Target, prefoldin subunit 4 from Pezizales: MDHTRLLSREDEPSATETTVTRADQDNINLFSSLHSSLSSLEATIEALRTERETYTDASQELELADEDELVSYKLGDAFVDLKVEKVQKLLEKQVERVEEEIEDTEKKIDERRERMDALKKVLYGKFGRSINLDV

Starting design, a 65-residue minibinder: SLLAFDFYLNLPLGGGKTLPIPITKGMSPDEIEELLEYIIETNPDQAEKIQKILDEFKEARKRAQ

Here is the predicted structure of the unmutated complex.
């Protein structure tokens, strides 16, 4: 292996050379952290979308009932009755909560992607094909 | 967090199956107490059972503060 150029990573580095500075290591670490955070946020938003569907499906089914009809709820070992009208209001509140959480999560996803795109430009500009950030 | 479990909506999907849909997520402790008080008022035959749950919830709130 004749890679004295790799061993000469202590050569006079330039912005376009393969020498890794502390700032470059910080950028690589930040990119990795953002990618991990993005993956978690994407799982979160998929769960929220499923939760929203559950509430809207239940609300749609209850539209077939009169507002004064009773729906049985389980609370611990107790069964209680609520008017359909009350249940619809509770479901609507849950949809509003989930939609707010989806919106907040979308903003976090967009922020992570924007920062990752900026880091890609910096890192690819310096290291070219020596680095793979396609995630 | 102060309530050990959420309310679950029993959807009549045929066959007597229940779909556990939690409807109290994200409610403040004050909202949960108001809901339990509403349930006590509208379910007199279950009121003692629900009052016990409300009392336990109030005690848990005092300990958590």
């Amino acid at each position: 292996m004749d890679h004295t150029r790799l061993l000469s990573r202590e050569d006079e580095p330039s912005a376009t050379e393969t020498t890794v500075t502390r700032a470059d290591q910080d950028n690589i670490n930040l990119f990795s952290s953002l990618h991990s955070s993005l993956s978690s946020l994407e799982a979160t938003i998929e769960a929220l979308r499923t939760e929203r569907e559950t509430y809207t499906d239940a609300s749609q089914e209850l539209e077939l009932a009169d507002e004064d009809e009773l729906v049985s709820y389980k609370l611990g070992d107790a069964f209680v009755d609520l008017k359909v009208e009350k249940v619809q209001k509770l479901l609507e509140k849950q949809v509003e909560r989930v939609e707010e959480e989806i919106e907040d999560t979308e903003k976090k996803i967009d922020e992570r992607r924007e920062r990752m795109d900026a880091l890609k430009k910096v890192l690819y500009g310096k290291f070219g094909r020596s680095i793979n950030l396609d995630v | 967090s102060l309530l050990a479990f959420d309310f679950y909506l029993n959807l009549p999907l045929g066959g007597g199956k229940t779909l556990p849909i939690p409807i109290t997520k994200g409610m403040s402790p004050d909202e949960i107490e108001e809901l339990l008080e509403y349930i006590i008022e509208t379910n007199p035959d279950q009121a003692e059972k629900i009052q016990k749950i409300l009392d336990e919830f109030k005690e848990a709130r005092k300990r958590a503060q």

The site combines the target's strands, V71 to L75 and A78 to L82, with helical stretches from E51 to L64 and K86 to R97. The binder's first strand pairs with the backbone of target S72 and K74. Its loop around positions 21 to 25 lies against the target's helices, while its own helices cover target L75, V80 and L82.

All structures and binding changes described here are computational predictions, not experimental observations. Each step mutates the reference, meaning the best design so far, and only steps that improve on it are carried forward.

## Step 1: L9I and Y38W

Carrying L9I and Y38W, the modelled complex appears less stable than the reference. On the binder's first strand, L9 contacts target V71, Y73 and V87, whereas isoleucine reaches only Y73. In the first helix, W38 keeps tyrosine's contacts with target L82 and K86. Poorer packing at position 9 is a plausible cause, though neither mutation is tested alone.

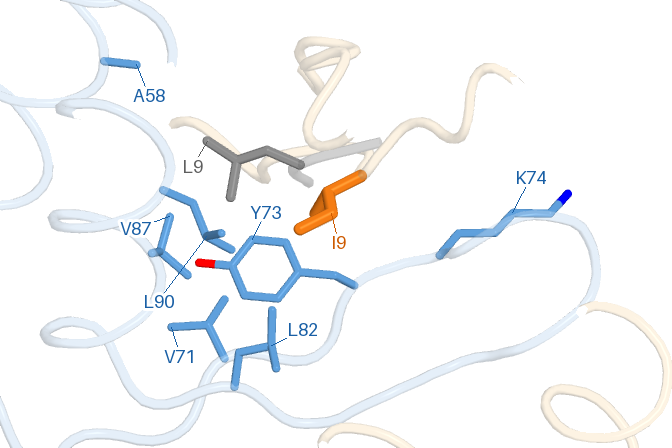
Binder L9I, with the old side chain gray and the new one orange, among blue target residues including V71, Y73 and V87. Only one of the repeated predictions is pictured each time, with dashes for its possible hydrogen bonds; only those that persist from model to model count as bonds in the text.

## Step 2: N10M and K25G

Following N10M and K25G, predicted affinity is about the same. M10 keeps the strand pairing with target S72 and adds packing there. In the loop, G25 gives up a salt bridge to target E51 but escapes the like charge of R97, while its backbone still bonds to Q94 and R97. These changes may offset one another.

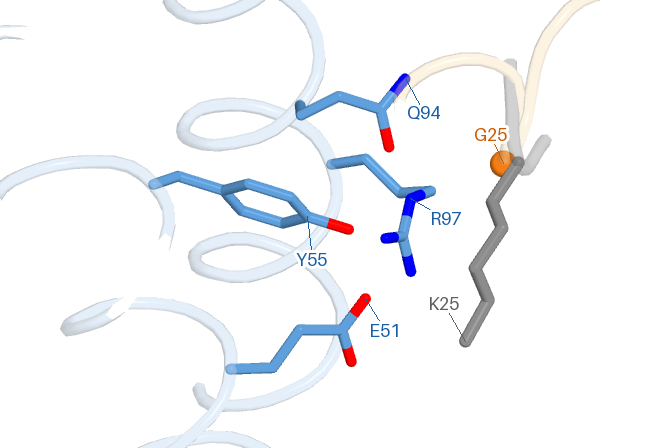
Binder K25G beside target E51, Q94 and R97.

## Step 3: I23V and M27W

For the I23V and M27W variant, computed affinity improves, and it becomes the reference. Both positions lie in the binder's loop. V23 loses target Y73 but retains L90 and the backbone bond to Q94. Where M27 only grazes target L90, W27 rests against L90 and K93. The broad indole ring may supply the gain by covering more nonpolar surface, but its effect is not isolated.

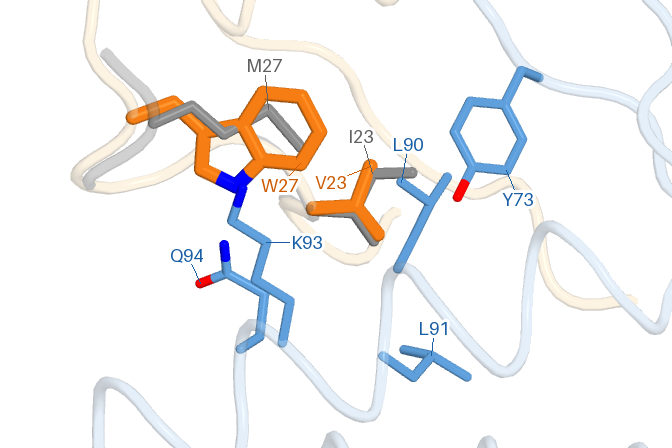
Binder I23V and M27W near target Y73, L90, K93 and Q94.

## Step 4: N10E and Q46I

Swap in N10E and Q46I, and the design is predicted to bind more weakly. Strand position 10 makes little contact either way. In the second helix, I46 settles against target V80, but binder I50 loses target L75. Other packing appears elsewhere, so the contacts offer no clear explanation.

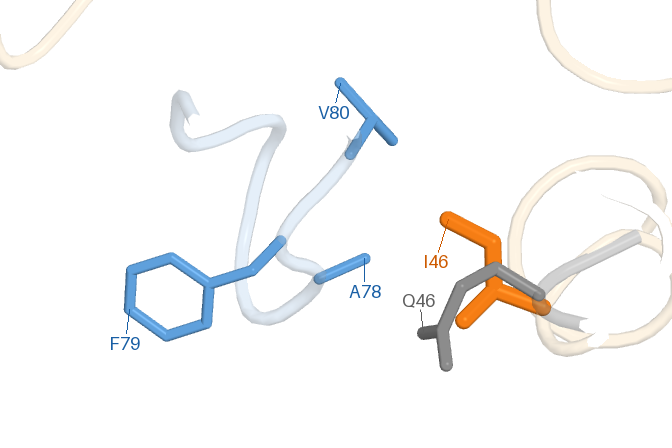
Binder Q46I facing target A78, F79 and V80.

## Step 5: N43L and Q46R

The N43L and Q46R variant shows a predicted loss of affinity. N43, between the binder's helices, touches target V80 and hydrogen-bonds to the backbone of D81. Leucine's side chain cannot make that bond and hardly reaches the target. R46 adds a bond to the backbone of target F79 and contact with V80, apparently too little to compensate.

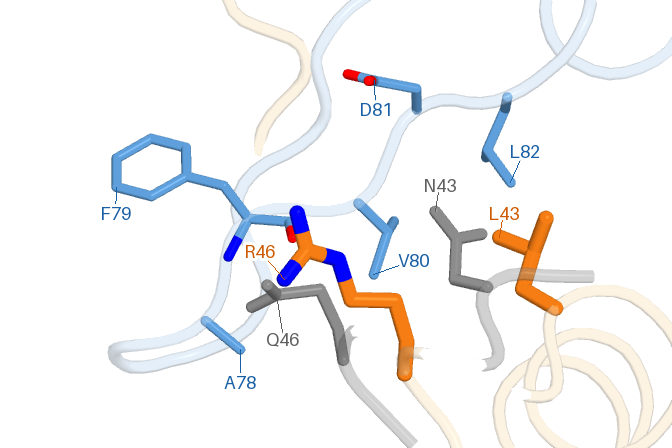
Binder N43L and Q46R along target F79, V80 and D81.

## Step 6: P22N and V23L

Together, P22N and V23L improve predicted binding, and both join the reference. Loop position 22 stays at the fringe of the interface. L23 keeps valine's contact with target L90 and backbone bond to Q94, and also reaches L91. The longer side chain probably fills this hydrophobic patch better, although removing proline could also help the loop settle.

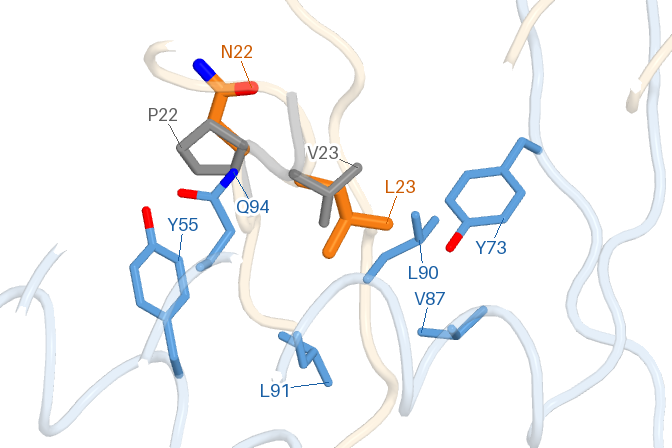
Binder P22N and V23L near target Y55, L90, L91 and Q94.

## Step 7: L23N

With L23N, the computed complex looks less stable than the reference. Asparagine gains a hydrogen bond to target Y73 and still touches L90, but loses L91. This lone mutation suggests that a new polar bond does not repay the cost of placing an amide among the target's leucines.

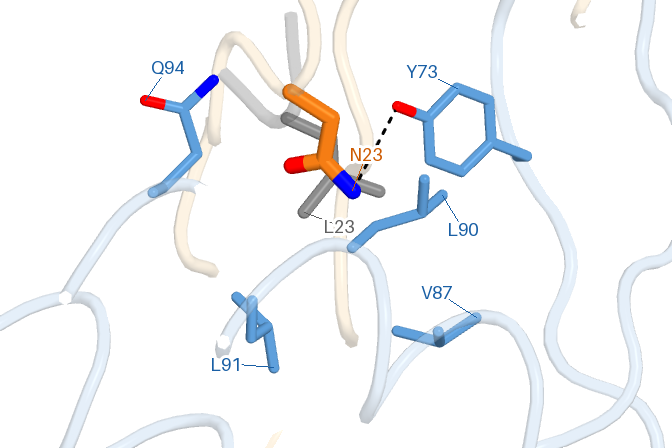
Binder L23N among target Y73, L90 and L91.

## Step 8: F7E

After F7E, modelled affinity is maintained. On the first strand, F7 contacts target Y73, L75 and L82, while glutamate keeps only Y73. Meanwhile, binder Y8 and N10 gain backbone bonds to target K74 and S72. Better strand pairing may balance the lost packing.

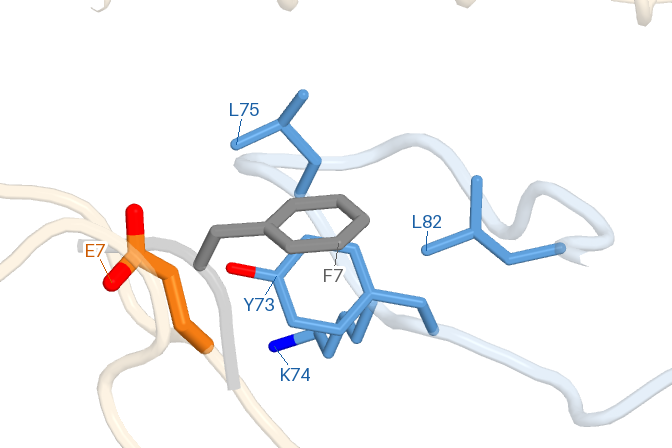
Binder F7E beside target Y73, L75 and L82.

## Step 9: L11Q and L35F

For L11Q with L35F, predicted affinity holds steady. Strand residue L11 lies against target A58, E61 and L62, where glutamine finds no lasting contact. In the first helix, the larger F35 reaches target L82 and L90. The effects could cancel, or both could be small.

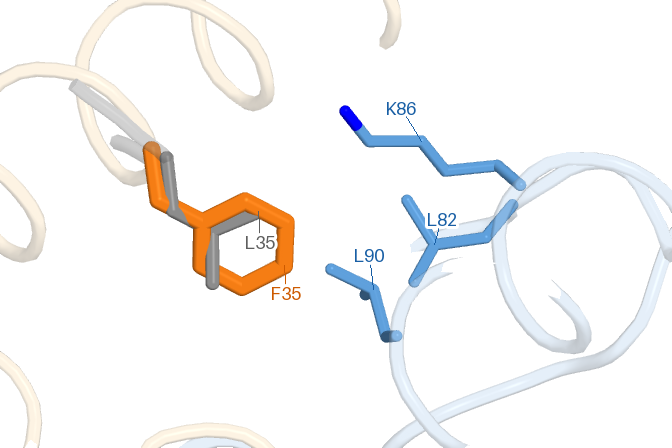
Binder L35F near target L82, K86 and L90.

## Step 10: F5M and L11Y

Put in F5M and L11Y, and the design is expected to bind much like the reference. Loop position 5 only brushes target L75 with either side chain. Y11 retains target E61 but loses A58 and L62, suggesting that those contacts contribute little.

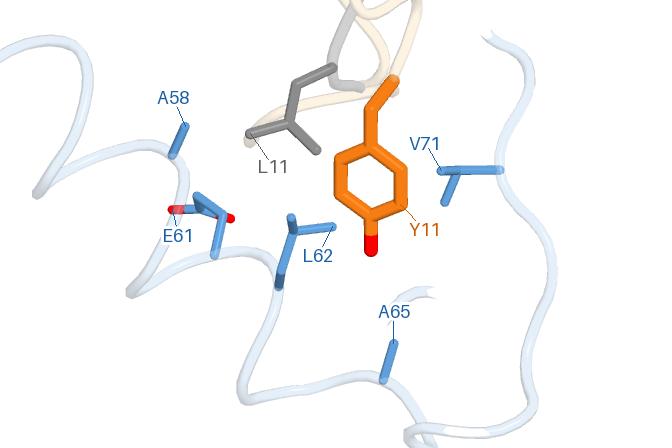
Binder L11Y facing target A58, E61 and L62.

## Step 11: L11Q

L11Q alone leaves predicted affinity level with the reference. Packing against target A58, E61 and L62 again disappears, so leucine seems dispensable here, perhaps helped by binder F7 shifting toward target L62 and V71. This also implies that L35F adds little in step 9.

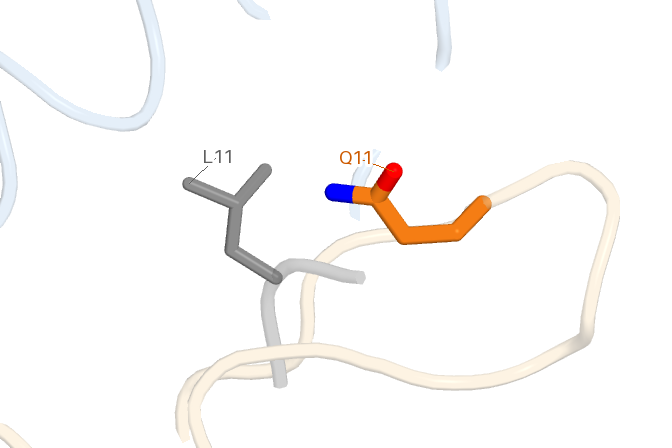
Binder L11Q, with the old binder overlaid on the new pose and no target residue near enough to draw.

## Step 12: N22Y and N43Q

N22Y and N43Q together weaken predicted binding sharply. Y22 remains marginal to the interface. Q43 preserves the bond to the backbone of target D81 but loses V80, and nearby binder Q46 loses target A78 and F79. The longer amide may unsettle this corner, though the contacts do not establish which mutation causes so large a drop.

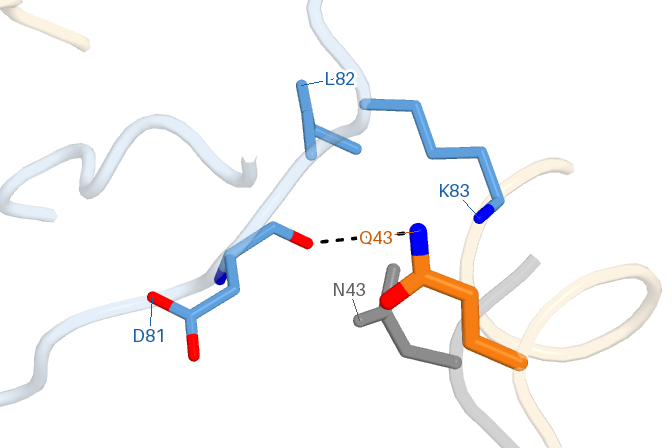
Binder N43Q near target D81, L82 and K83, with the old binder overlaid on the new pose.

## Step 13: L9F

Carrying L9F, the modelled complex appears as stable as the reference. Phenylalanine keeps this strand position against target Y73 and adds V71. The patch seems to accept a larger hydrophobic side chain without rewarding it.

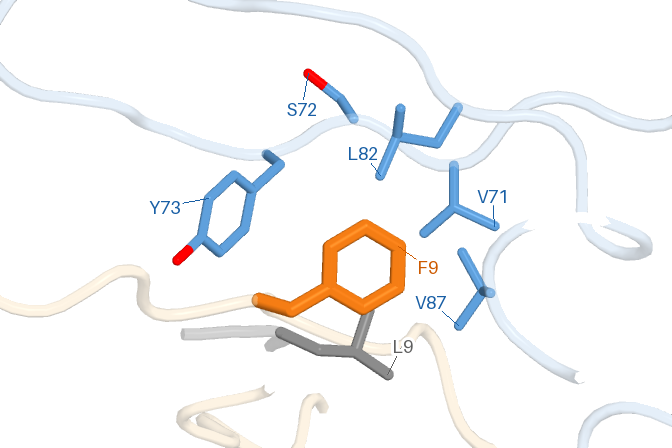
Binder L9F beside target V71, Y73 and V87.

## Step 14: L11H and L19I

Following L11H and L19I, computed affinity is essentially unchanged. H11 merely skims target E61, and I19, on the second strand, loses leucine's contact with target T54. Packing along this target helix again appears to matter little.

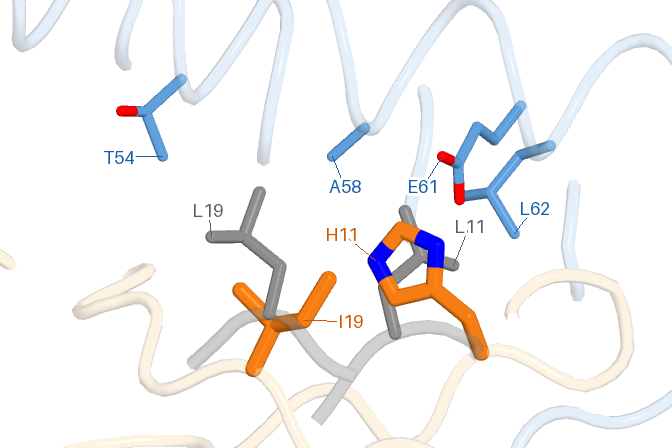
Binder L11H and L19I along target T54, A58, E61 and L62.

## Step 15: L9Q and K25S

For the L9Q and K25S variant, predicted affinity declines. Q9 loses contact with target Y73. S25 keeps the backbone bonds to target Q94 and R97 but gives up lysine's packing and its salt bridge to E51. Since glycine is tolerated at position 25 in step 2, the polar residue at position 9 is the likelier cause.

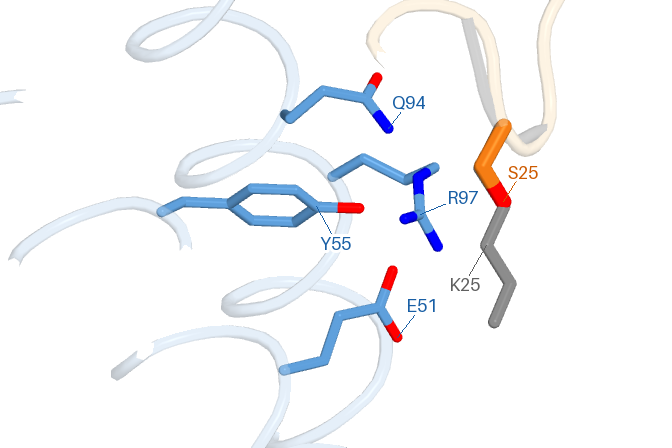
Binder K25S near target E51, Q94 and R97.

## Step 16: L23I and K25Y

Swap in L23I and K25Y, and the result is a far weaker predicted binder. I23 keeps the same partners as leucine. Y25 lies against target R97 but loses both the backbone bond to it and the salt bridge to E51. Glycine and serine preserve that backbone bond, so the bulky ring may be displacing the loop, though L23I could contribute.

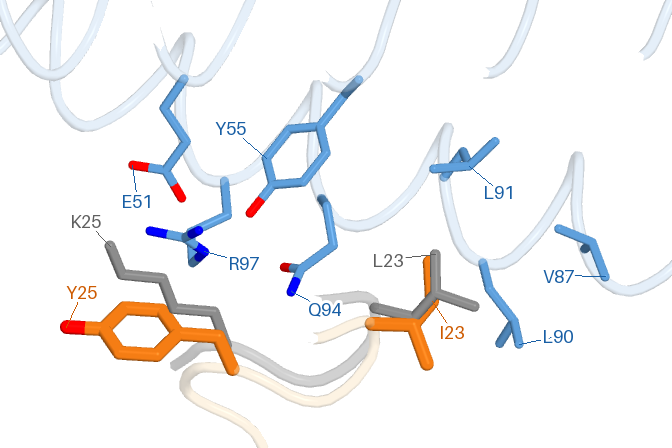
Binder L23I and K25Y among target E51, L90, L91, Q94 and R97.

## Step 17: L13I and G14H

L13I with G14H gives about the same predicted affinity as the reference. These loop positions have no stable target contact beforehand. Both now touch target E61, and H14 hydrogen-bonds to it. The additions may be worth little, or may be offset as binder Q46 and I50 lose contacts around target A78.

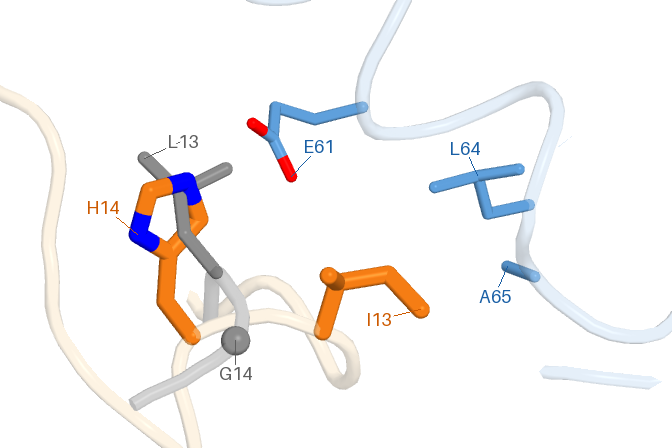
Binder L13I and G14H near target E61, L64 and A65, with the old binder overlaid on the new pose.

## Step 18: E31F and K49P

E31F and K49P together weaken modelled binding. In the first helix, F31 trades a salt bridge with target K93 for packing against L90 and K93. In the second, P49 loses lysine's contacts with target D77 and A78. Proline tends to disrupt helices, so distortion, the missing charge pair or both could be responsible.

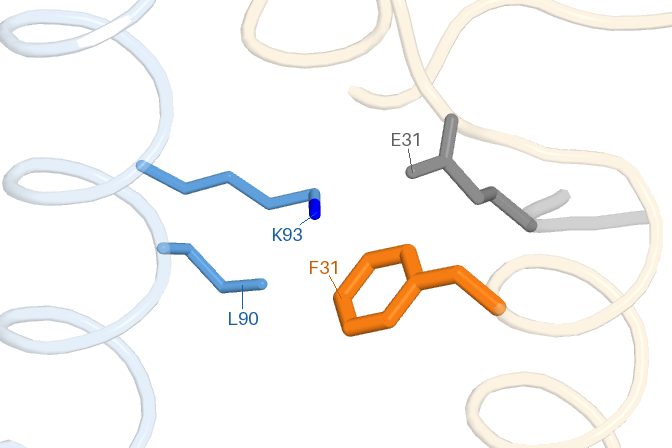
Binder E31F beside target L90 and K93.

## Step 19: F7T

With F7T, the computed complex appears more stable than the reference, and the mutation is kept. Threonine retains target Y73 while giving up L75 and L82, and binder D6 and Y8 gain backbone bonds to target G76 and K74. Its beta-branched side chain suits a strand and may help extend the pairing. F7E also gains the K74 bond, but not the one to G76, and places a charge beside a nonpolar patch, which may explain the difference.

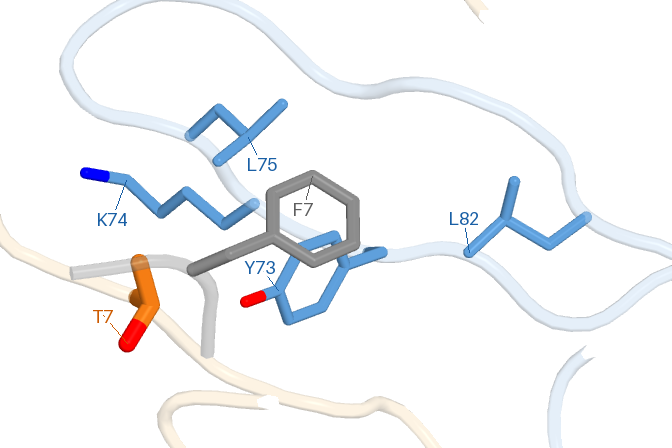
Binder F7T alongside target Y73, K74, L75 and L82.

## The resulting design

The best design comes from step 19 and is predicted to bind far better than the start. It carries F7T, P22N, I23L (by way of valine) and M27W.

Final sequence: SLLAFDTYLNLPLGGGKTLPINLTKGWSPDEIEELLEYIIETNPDQAEKIQKILDEFKEARKRAQ

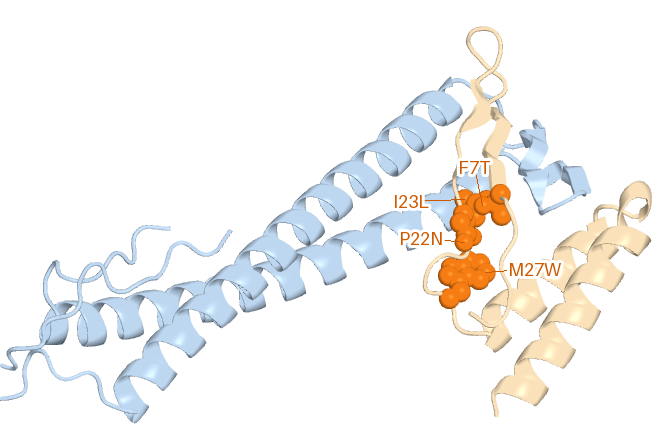
The final complex, with the target pale blue, the binder pale orange and side chains that differ from the start as orange spheres.

## What this target wants

The predictions favor a binder strand paired with the backbone of target S72, K74 and G76. Threonine serves better than phenylalanine or glutamate at binder position 7. Position 9 suits leucine or phenylalanine against target Y73, while variants containing isoleucine or glutamine there fare worse.

Around target L90, L91 and K93, they favor hydrophobic cover from binder L23 and probably W27, with the loop backbone bonded to target Q94 and R97. Binder N43 is worth retaining against target V80 and D81, as is binder E31 opposite target K93. Position 11 tolerates varied side chains, and extra contacts with target E61 bring no predicted gain.

The predictions argue against asparagine at binder position 23. With less certainty, because the mutations come in pairs, they also argue against a bulky ring at 25, replacing N43, and proline in the second helix.